The target is a hemerythrin-like domain-containing protein from an unclassified Magnetospirillum, and the sequence used here may represent a single domain of it. The site is a mostly helical surface on which glycines lie among nonpolar side chains and a few charged ones. All structures and binding effects described here are computed, and none has been tested by experiment.

Target sequence: MKIEWNARYETGIAEVDEDHRRLVDLINDLDAMLDGTGDLGRIGMIIDALVDYTDYHFSREERLMAGVGYAEAADHALTHTEFGHFLGELVGGCMVNPSREAAIRVNDYLREWLLDHILVEDMKFVPVVKAGS

Starting design, a minibinder of 66 residues: NRKRELRDEALSFLISFLEELLREYEEVAGDDSIDGDEKEAQLAEIVGQAQSKTRLFIFYVNYLDQ

Here is the predicted structure of the unmutated complex.
Amino acid sequence: MKIEWNARYETGIAEVDEDHRRLVDLINDLDAMLDGTGDLGRIGMIIDALVDYTDYHFSREERLMAGVGYAEAADHALTHTEFGHFLGELVGGCMVNPSREAAIRVNDYLREWLLDHILVEDMKFVPVVKAGS
Amino acid sequence: NRKRELRDEALSFLISFLEELLREYEEVAGDDSIDGDEKEAQLAEIVGQAQSKTRLFIFYVNYLDQ
Repeated sequence: MKIEWNARYETGIAEVDEDHRRLVDLINDLDAMLDGTGDLGRIGMIIDALVDYTDYHFSREERLMAGVGYAEAADHALTHTEFGHFLGELVGGCMVNPSREAAIRVNDYLREWLLDHILVEDMKFVPVVKAGS
Repeated sequence: NRKRELRDEALSFLISFLEELLREYEEVAGDDSIDGDEKEAQLAEIVGQAQSKTRLFIFYVNYLDQ
């Protein structure tokens, strides 16, 4: 299912919002490839980009939280570890036992997780980060 | 030794995938009917797919070690 970007996802921190839009685009691209006739090579390229950009983005959020002494930074980082775990399952499903159906299920979960994470967890650090800037 | 089995399977899959890409690379490179700019783009895509799958294998091995 494709994510339609919505203004309620915007934190007001430009680089965080840009990262979130890119992650949403990658999840949507993967969803479209998994529903269609996309070949394993192109599916792999999207997953590779998703893995790389997730690491980039979570590192940015963790630096922002650390920079302002956000009290729940450690708990927040644990949620990032949870997402990384599902990425490992997605990659495993494409490397060990290539299953389009399994990849669809994991990508659906990543989509739902990402939106909830933005709306709940990321929004908690936003006022603290903005106050410290 | 489940982690080792998964790693071995992933490596085997990677090798098979790269062998298929090599065949595709050689077909495109040897096809004189493909325009030079289009040929370069197709070859670059094949290399990109190989690079991406290799990076994913490395990521997966690191994931298994956690």

The binder's second helix supplies most of the starting interface. Its L56 lies against target G44, I47, D48 and V91, while binder S52 and R55 meet target D48 through a hydrogen bond and a salt bridge, respectively. Binder E45 and Q49 face the stretch from target G41 to M45, and binder K53, F57, F59, Y60 and Y63 spread along the one from target H85 to V96. From the first helix, L6, E9 and F13 reach the area around target V96, and binder F17 meets target L40 and G41.

The first step, E24K, is favored by the calculation over the starting design. Neither the glutamate nor the lysine at this first-helix position keeps a lasting contact with the target. Reversing the charge may alter the binder's own electrostatics, but the contacts do not explain the gain. The design carrying E24K becomes the current lead.

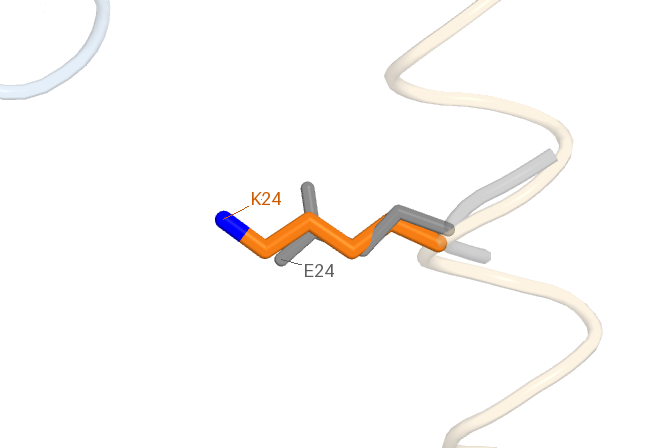
Binder change E24K is shown with the old side chain in gray and the new in orange; target residues, blue in close-ups, are too distant to appear here. Only one of the repeated predictions is pictured each time, with dashes for its possible hydrogen bonds; the text counts only contacts that most of the models share.

E9L+F13Y+Q49H brings a large predicted loss and is set aside. Binder L9 keeps the glutamate's contact with target V96, and binder H49, like the glutamine, rests on target G41 and M45. Binder F13 touches target M95, V96 and P98 in the current lead, whereas the tyrosine retains only V96. Elsewhere, binder Y63 picks up target H85. The added hydroxyl may suit the nonpolar patch poorly, although its effect cannot be separated from the other changes.

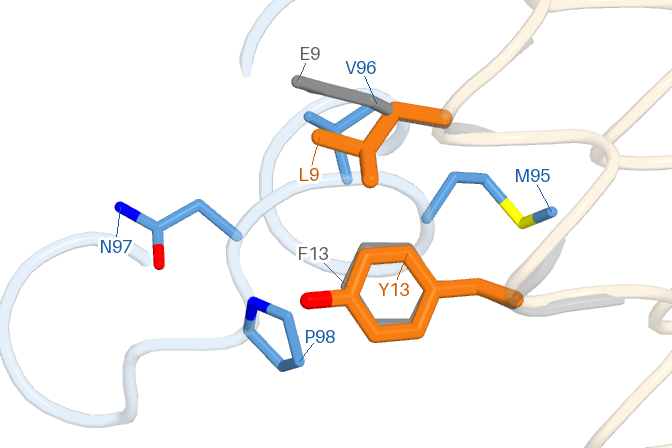
Binder changes F13Y and E9L are shown beside target M95, V96, N97 and P98.

The calculation strongly disfavors R55K+L56F+Y60F, all on the second helix. In the current lead, R55 pairs with target D48, binder L56 sits over target G44, and binder Y60 covers target V91, G92 and V96. The variant cannot be placed reliably on the target, so its contacts are unknown. A phenyl ring may be too bulky for the leucine's place, but this step isolates none of the changes.

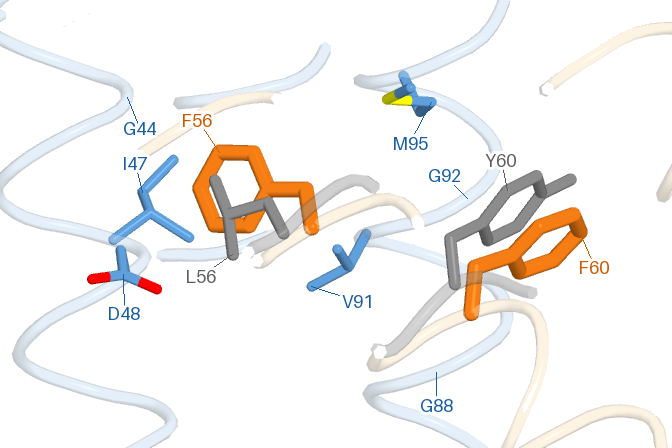
Binder changes L56F and Y60F appear with target residues including G44, I47, D48, V91 and G92.

A10Q+Y60F+Y63H also gives a large predicted loss. Before the change, binder A10 just grazes target M95 and V96, binder Y60 lies across target V91, G92 and V96, and binder Y63 covers target G88. Afterward the model finds no dependable arrangement of the complex. A longer polar side chain at position 10 could crowd the interface, though either ring substitution could also contribute.

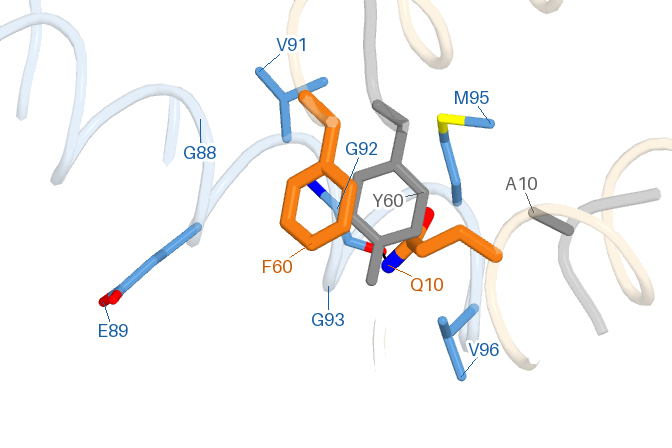
Binder changes Y60F and A10Q are drawn near target residues including G88, V91, G92, M95 and V96.

The single change E45Y is strongly disfavored by the calculation. Binder E45, on the second helix, lies against target R42 and forms a salt bridge with it, while the tyrosine variant has no trustworthy placement. The change both removes a negative charge and adds a large ring, so the result does not establish that the salt bridge is required. The ring itself may be hard to accommodate.

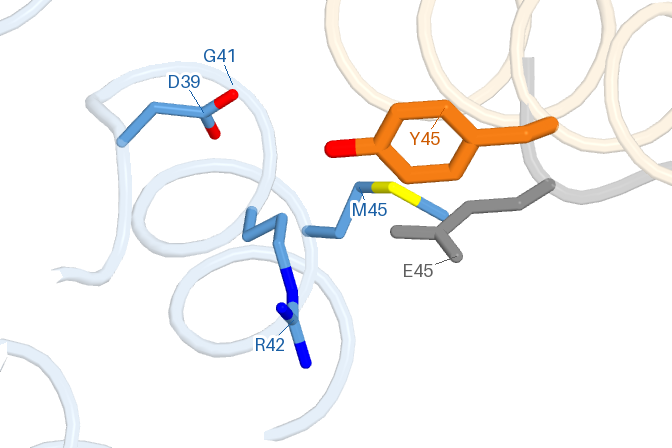
Binder change E45Y is shown with target D39, G41, R42 and M45.

E26D leaves the prediction essentially unchanged. It shortens an acidic side chain on the first helix while preserving its charge, and neither version engages the target consistently. The current lead still carries E24K alone.

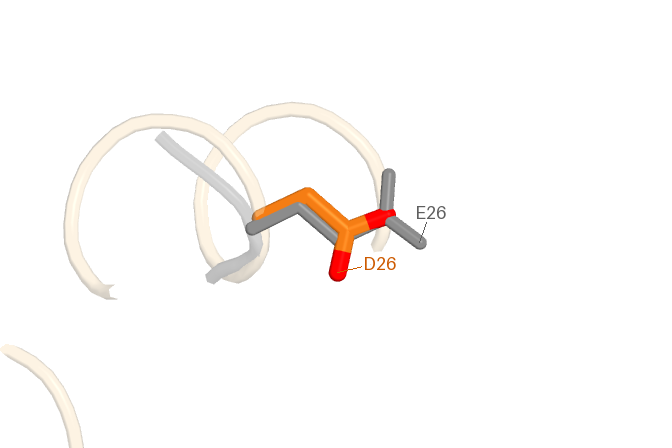
Binder change E26D is shown with no target residue near enough to draw.

A large predicted loss follows L56V+F57Y+Y63I. The binder's leucine normally reaches target G44, I47, D48 and V91, with binder F57 against target M95 and binder Y63 over target G88. The variant's position on the target is too uncertain to assign contacts. Valine and isoleucine branch close to the backbone and reach less far than the residues they replace, while tyrosine adds polarity near a methionine. Any of these differences might spoil the fit.

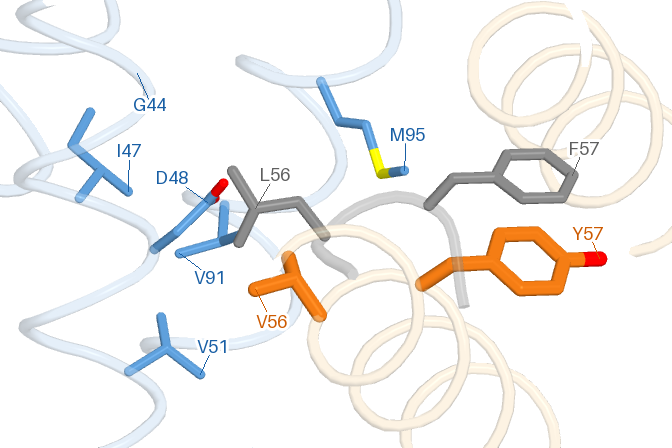
Binder changes L56V and F57Y appear beside target G44, I47, D48, V51, V91 and M95.

E9R+F17Y+Y63W is heavily disfavored by the calculation. The tryptophan extends the tyrosine's contact with target G88 to H85 and E89, and hydrogen bonds to target H85, including its backbone. On the first helix, however, R9 only brushes target V96, and binder Y17 only brushes target G41, where the phenylalanine lay on both L40 and G41. Binder F13 also loses target P98, and binder Y60 loses target V96. New hydrogen bonds at one end apparently fail to offset a looser fit elsewhere.

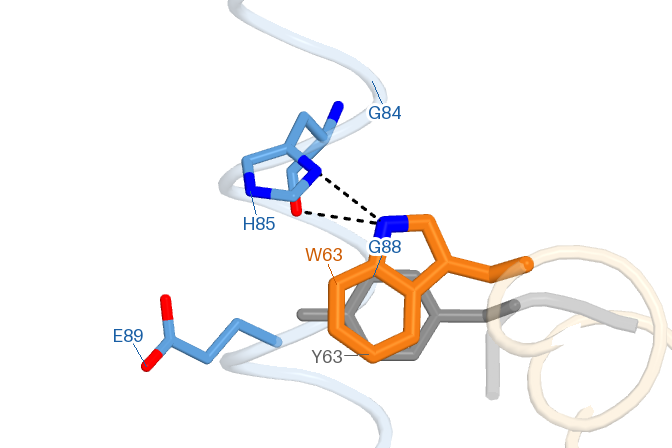
Binder change Y63W is drawn with target G84, H85, G88 and E89.

E45S+K53M+Y60F produces a large predicted gain. Binder S45 gives up the salt bridge to target R42 and makes only glancing contact with target M45. Binder M53 lies against target M95 as the lysine did, and binder F60 keeps the tyrosine's contacts with target V91, G92 and V96. Nearby, binder F13 trades target P98 for L40, and binder F59 adds target G88.

A plausible reading is that removing a charge and a hydroxyl makes this nonpolar surface less costly to bury, although no change can be credited alone. Y60F also appeared in two disfavored combinations, which shows how little a combined result says about one member. All three changes join E24K in the current lead.

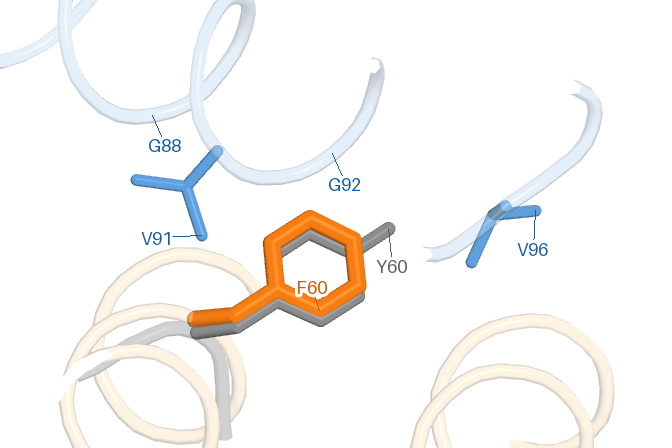
Binder change Y60F is shown against target G88, V91, G92 and V96.

G30A makes no appreciable difference to the prediction. Alanine generally stabilizes a helix better than glycine, but neither residue holds a contact with the target from this first-helix position. The glycine stays.

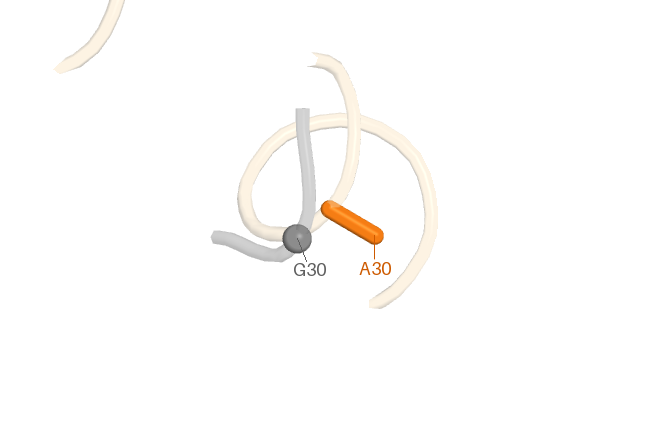
Binder change G30A appears without target residues, none being close enough.

The calculation is likewise indifferent to E19A. This removes a negative charge from the first helix at a position that has no persistent target partner before or after, and the change is not retained.

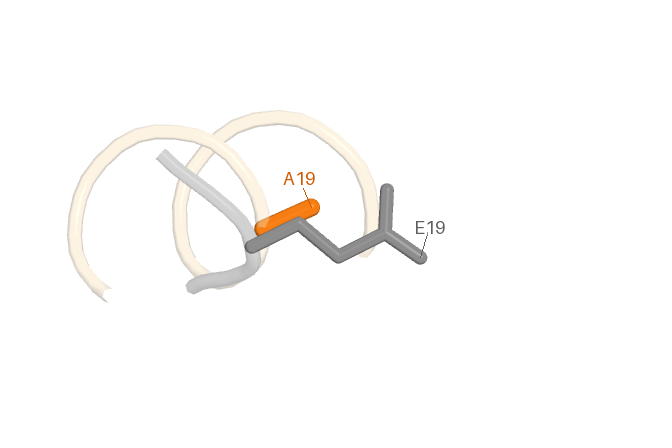
Binder change E19A is shown with the target beyond drawing range.

F13I results in a predicted loss. The phenylalanine on the first helix spans target L40 and M95, whereas the isoleucine touches target V96 instead. Binder M53 gains contact with target L40, but this does not appear to compensate. The broad ring probably bridges the nonpolar patch better than a compact, branched side chain.

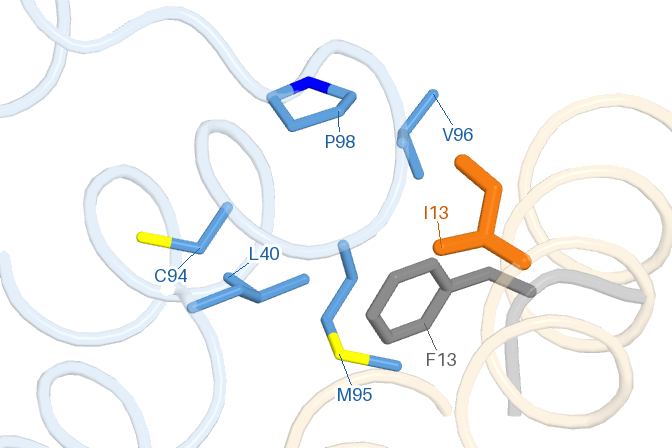
Binder change F13I is drawn among target L40, C94, M95, V96 and P98.

L56R is strongly disfavored by the calculation. The leucine occupies the middle of the interface, against target G44, I47, D48 and V91, and with arginine there the model yields no credible complex. Although the acidic target D48 is close, the remaining surroundings are largely nonpolar and probably accommodate a long, charged side chain poorly.

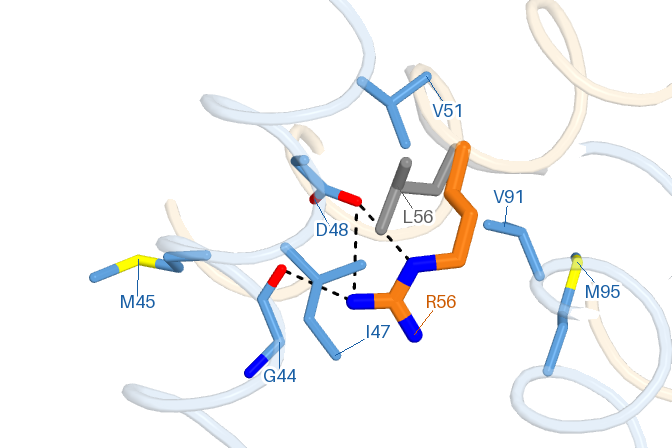
Binder change L56R is shown with target residues including G44, I47, D48 and V91.

With E20M, the prediction stays about level. Neither glutamate nor methionine settles against the target from this position on the first helix, so the added nonpolar surface seems to have nothing to cover. The current lead keeps its glutamate.

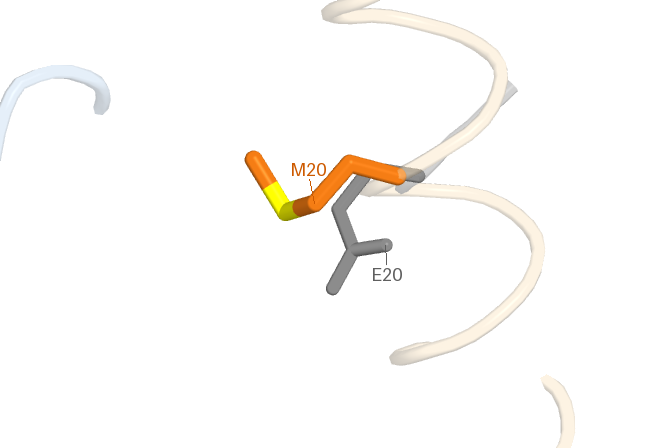
Binder change E20M is drawn with no target residue in range.

Q49R leads to a large predicted loss. The arginine preserves the glutamine's contacts with target G41 and M45 and adds a salt bridge to target D39. Elsewhere, binder F13 gains target P98, but binder A10 loses target M95 and binder F60 loses target V91 and V96. The arginine may shift the second helix enough to exchange a close nonpolar fit for a less valuable charge pair.

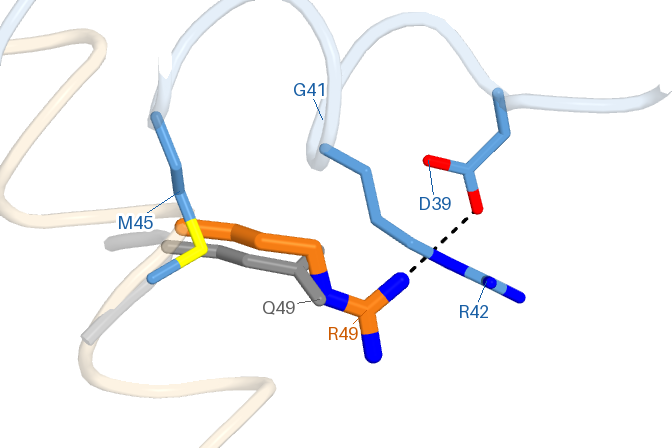
Binder change Q49R appears beside target D39, G41, R42 and M45.

The calculation disfavors F13V. Valine keeps the phenylalanine's contact with target M95 but does not reach target L40, which binder M53 again picks up. Together with the isoleucine result, this suggests that smaller branched residues cannot cover the patch as the ring does.

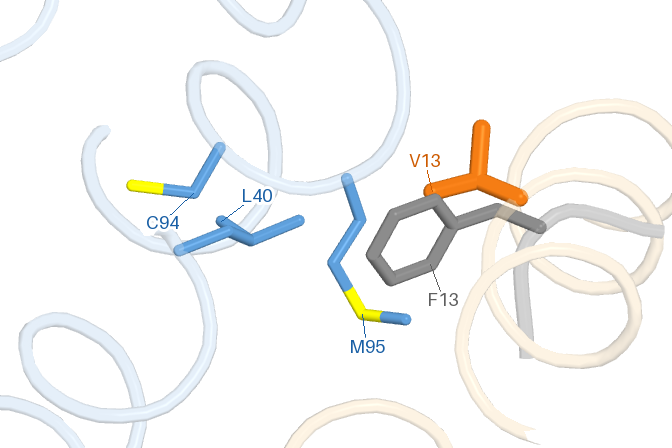
Binder change F13V is shown with target L40, C94 and M95.

For M53R, the predicted loss is large. Arginine still lies against target M95, as the methionine did, but the surrounding contacts change. Binder A10, F13 and F60 lose target M95, L40 and V91, respectively. In exchange, binder F13 reaches target V96, binder Y63 reaches target E89, and binder Q66 hydrogen bonds to target H85. A preference for an uncharged side chain here would fit both this result and the earlier gain that included K53M.

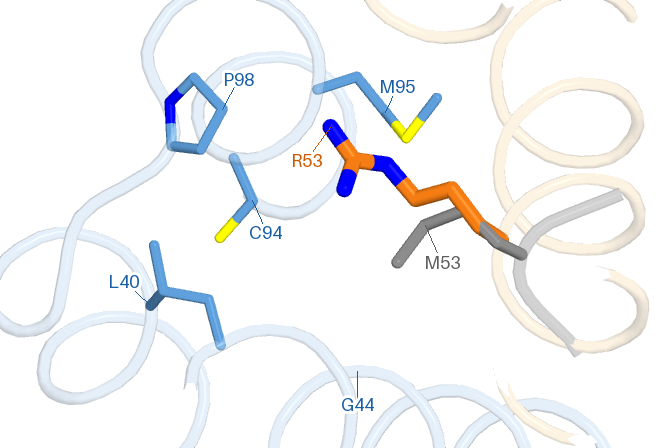
Binder change M53R is drawn with target L40, G44, C94, M95 and P98.

L56Y is sharply disfavored by the calculation. The leucine's fit against target G44, I47, D48 and V91 gives way to a complex too uncertain to interpret. Because glycine has no side chain, target G44 presumably leaves a shallow hollow, one that accepts leucine but may be too tight for a rigid ring bearing a hydroxyl.

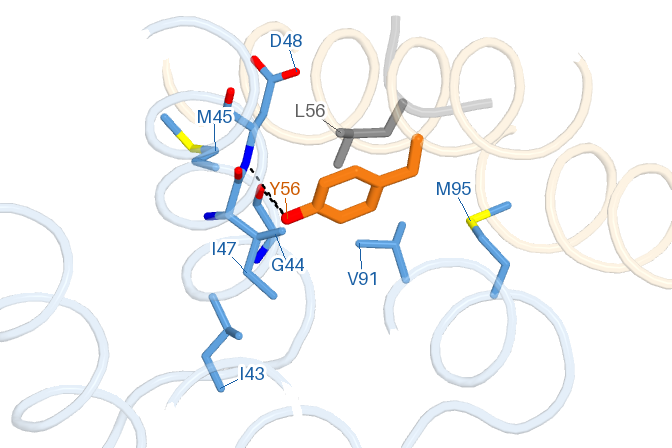
Binder change L56Y appears among target residues including G44, I47, D48, V91 and M95.

F13L+F17P+L56A gives a large predicted loss. In the current lead, F13 covers target L40 and M95, binder F17 rests on target G41, and binder L56 fills the space over target G44. No reliable binding arrangement emerges for the variant. Leucine and alanine offer less nonpolar surface than the residues they replace, and proline may distort the first helix, but their contributions cannot be separated.

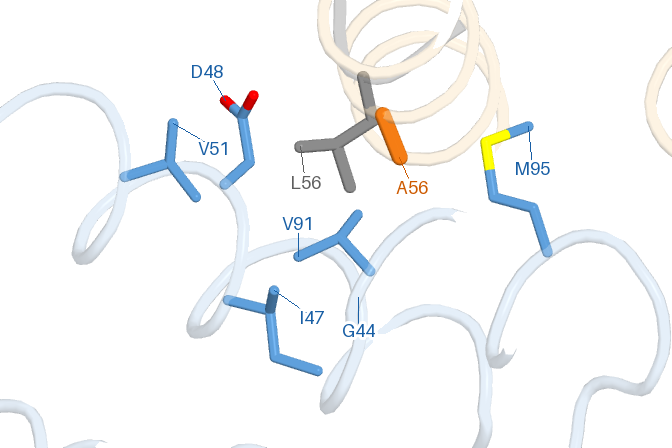
Binder change L56A is shown with target G44, I47, D48, V51, V91 and M95.

The best design overall carries E24K+E45S+K53M+Y60F. It represents a large predicted gain over the start, and its interface is modeled with confidence.

Final sequence: NRKRELRDEALSFLISFLEELLRKYEEVAGDDSIDGDEKEAQLASIVGQAQSMTRLFIFFVNYLDQ

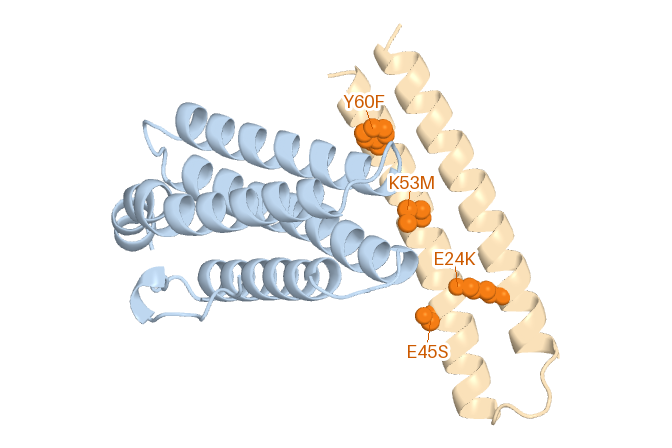
The whole final complex is shown with the target in pale blue, the binder in pale orange, and the side chains that differ from the start as orange spheres.

Against this target, the predictions favor a closely fitted nonpolar face centered on binder L56, over target G44, I47, D48 and V91. Arginine and tyrosine are each strongly disfavored there, as is every tested combination that replaces the leucine. Around target L40 and M95, the calculation prefers phenylalanine to isoleucine or valine at binder position 13, and methionine to arginine at 53. The binder's aromatic F17, F57, F59, F60 and Y63 extend this face, several of them over target glycines, though none is tested alone. Binder S52 and R55 supply polar partners for target D48, a role that also rests on modeled contacts rather than isolated changes.

At the edge of the site, the predictions favor glutamine over arginine at binder position 49. Binder position 45 accepts a small serine in the favored combination, without the salt bridge, whereas tyrosine is strongly disfavored. Changes away from the interface make little difference, apart from the unexplained gain with E24K. Above all, the predictions argue against putting charge or excess bulk into the nonpolar center, and against adding peripheral salt bridges or hydrogen bonds at the expense of the fit around target L40, V91, M95 and V96.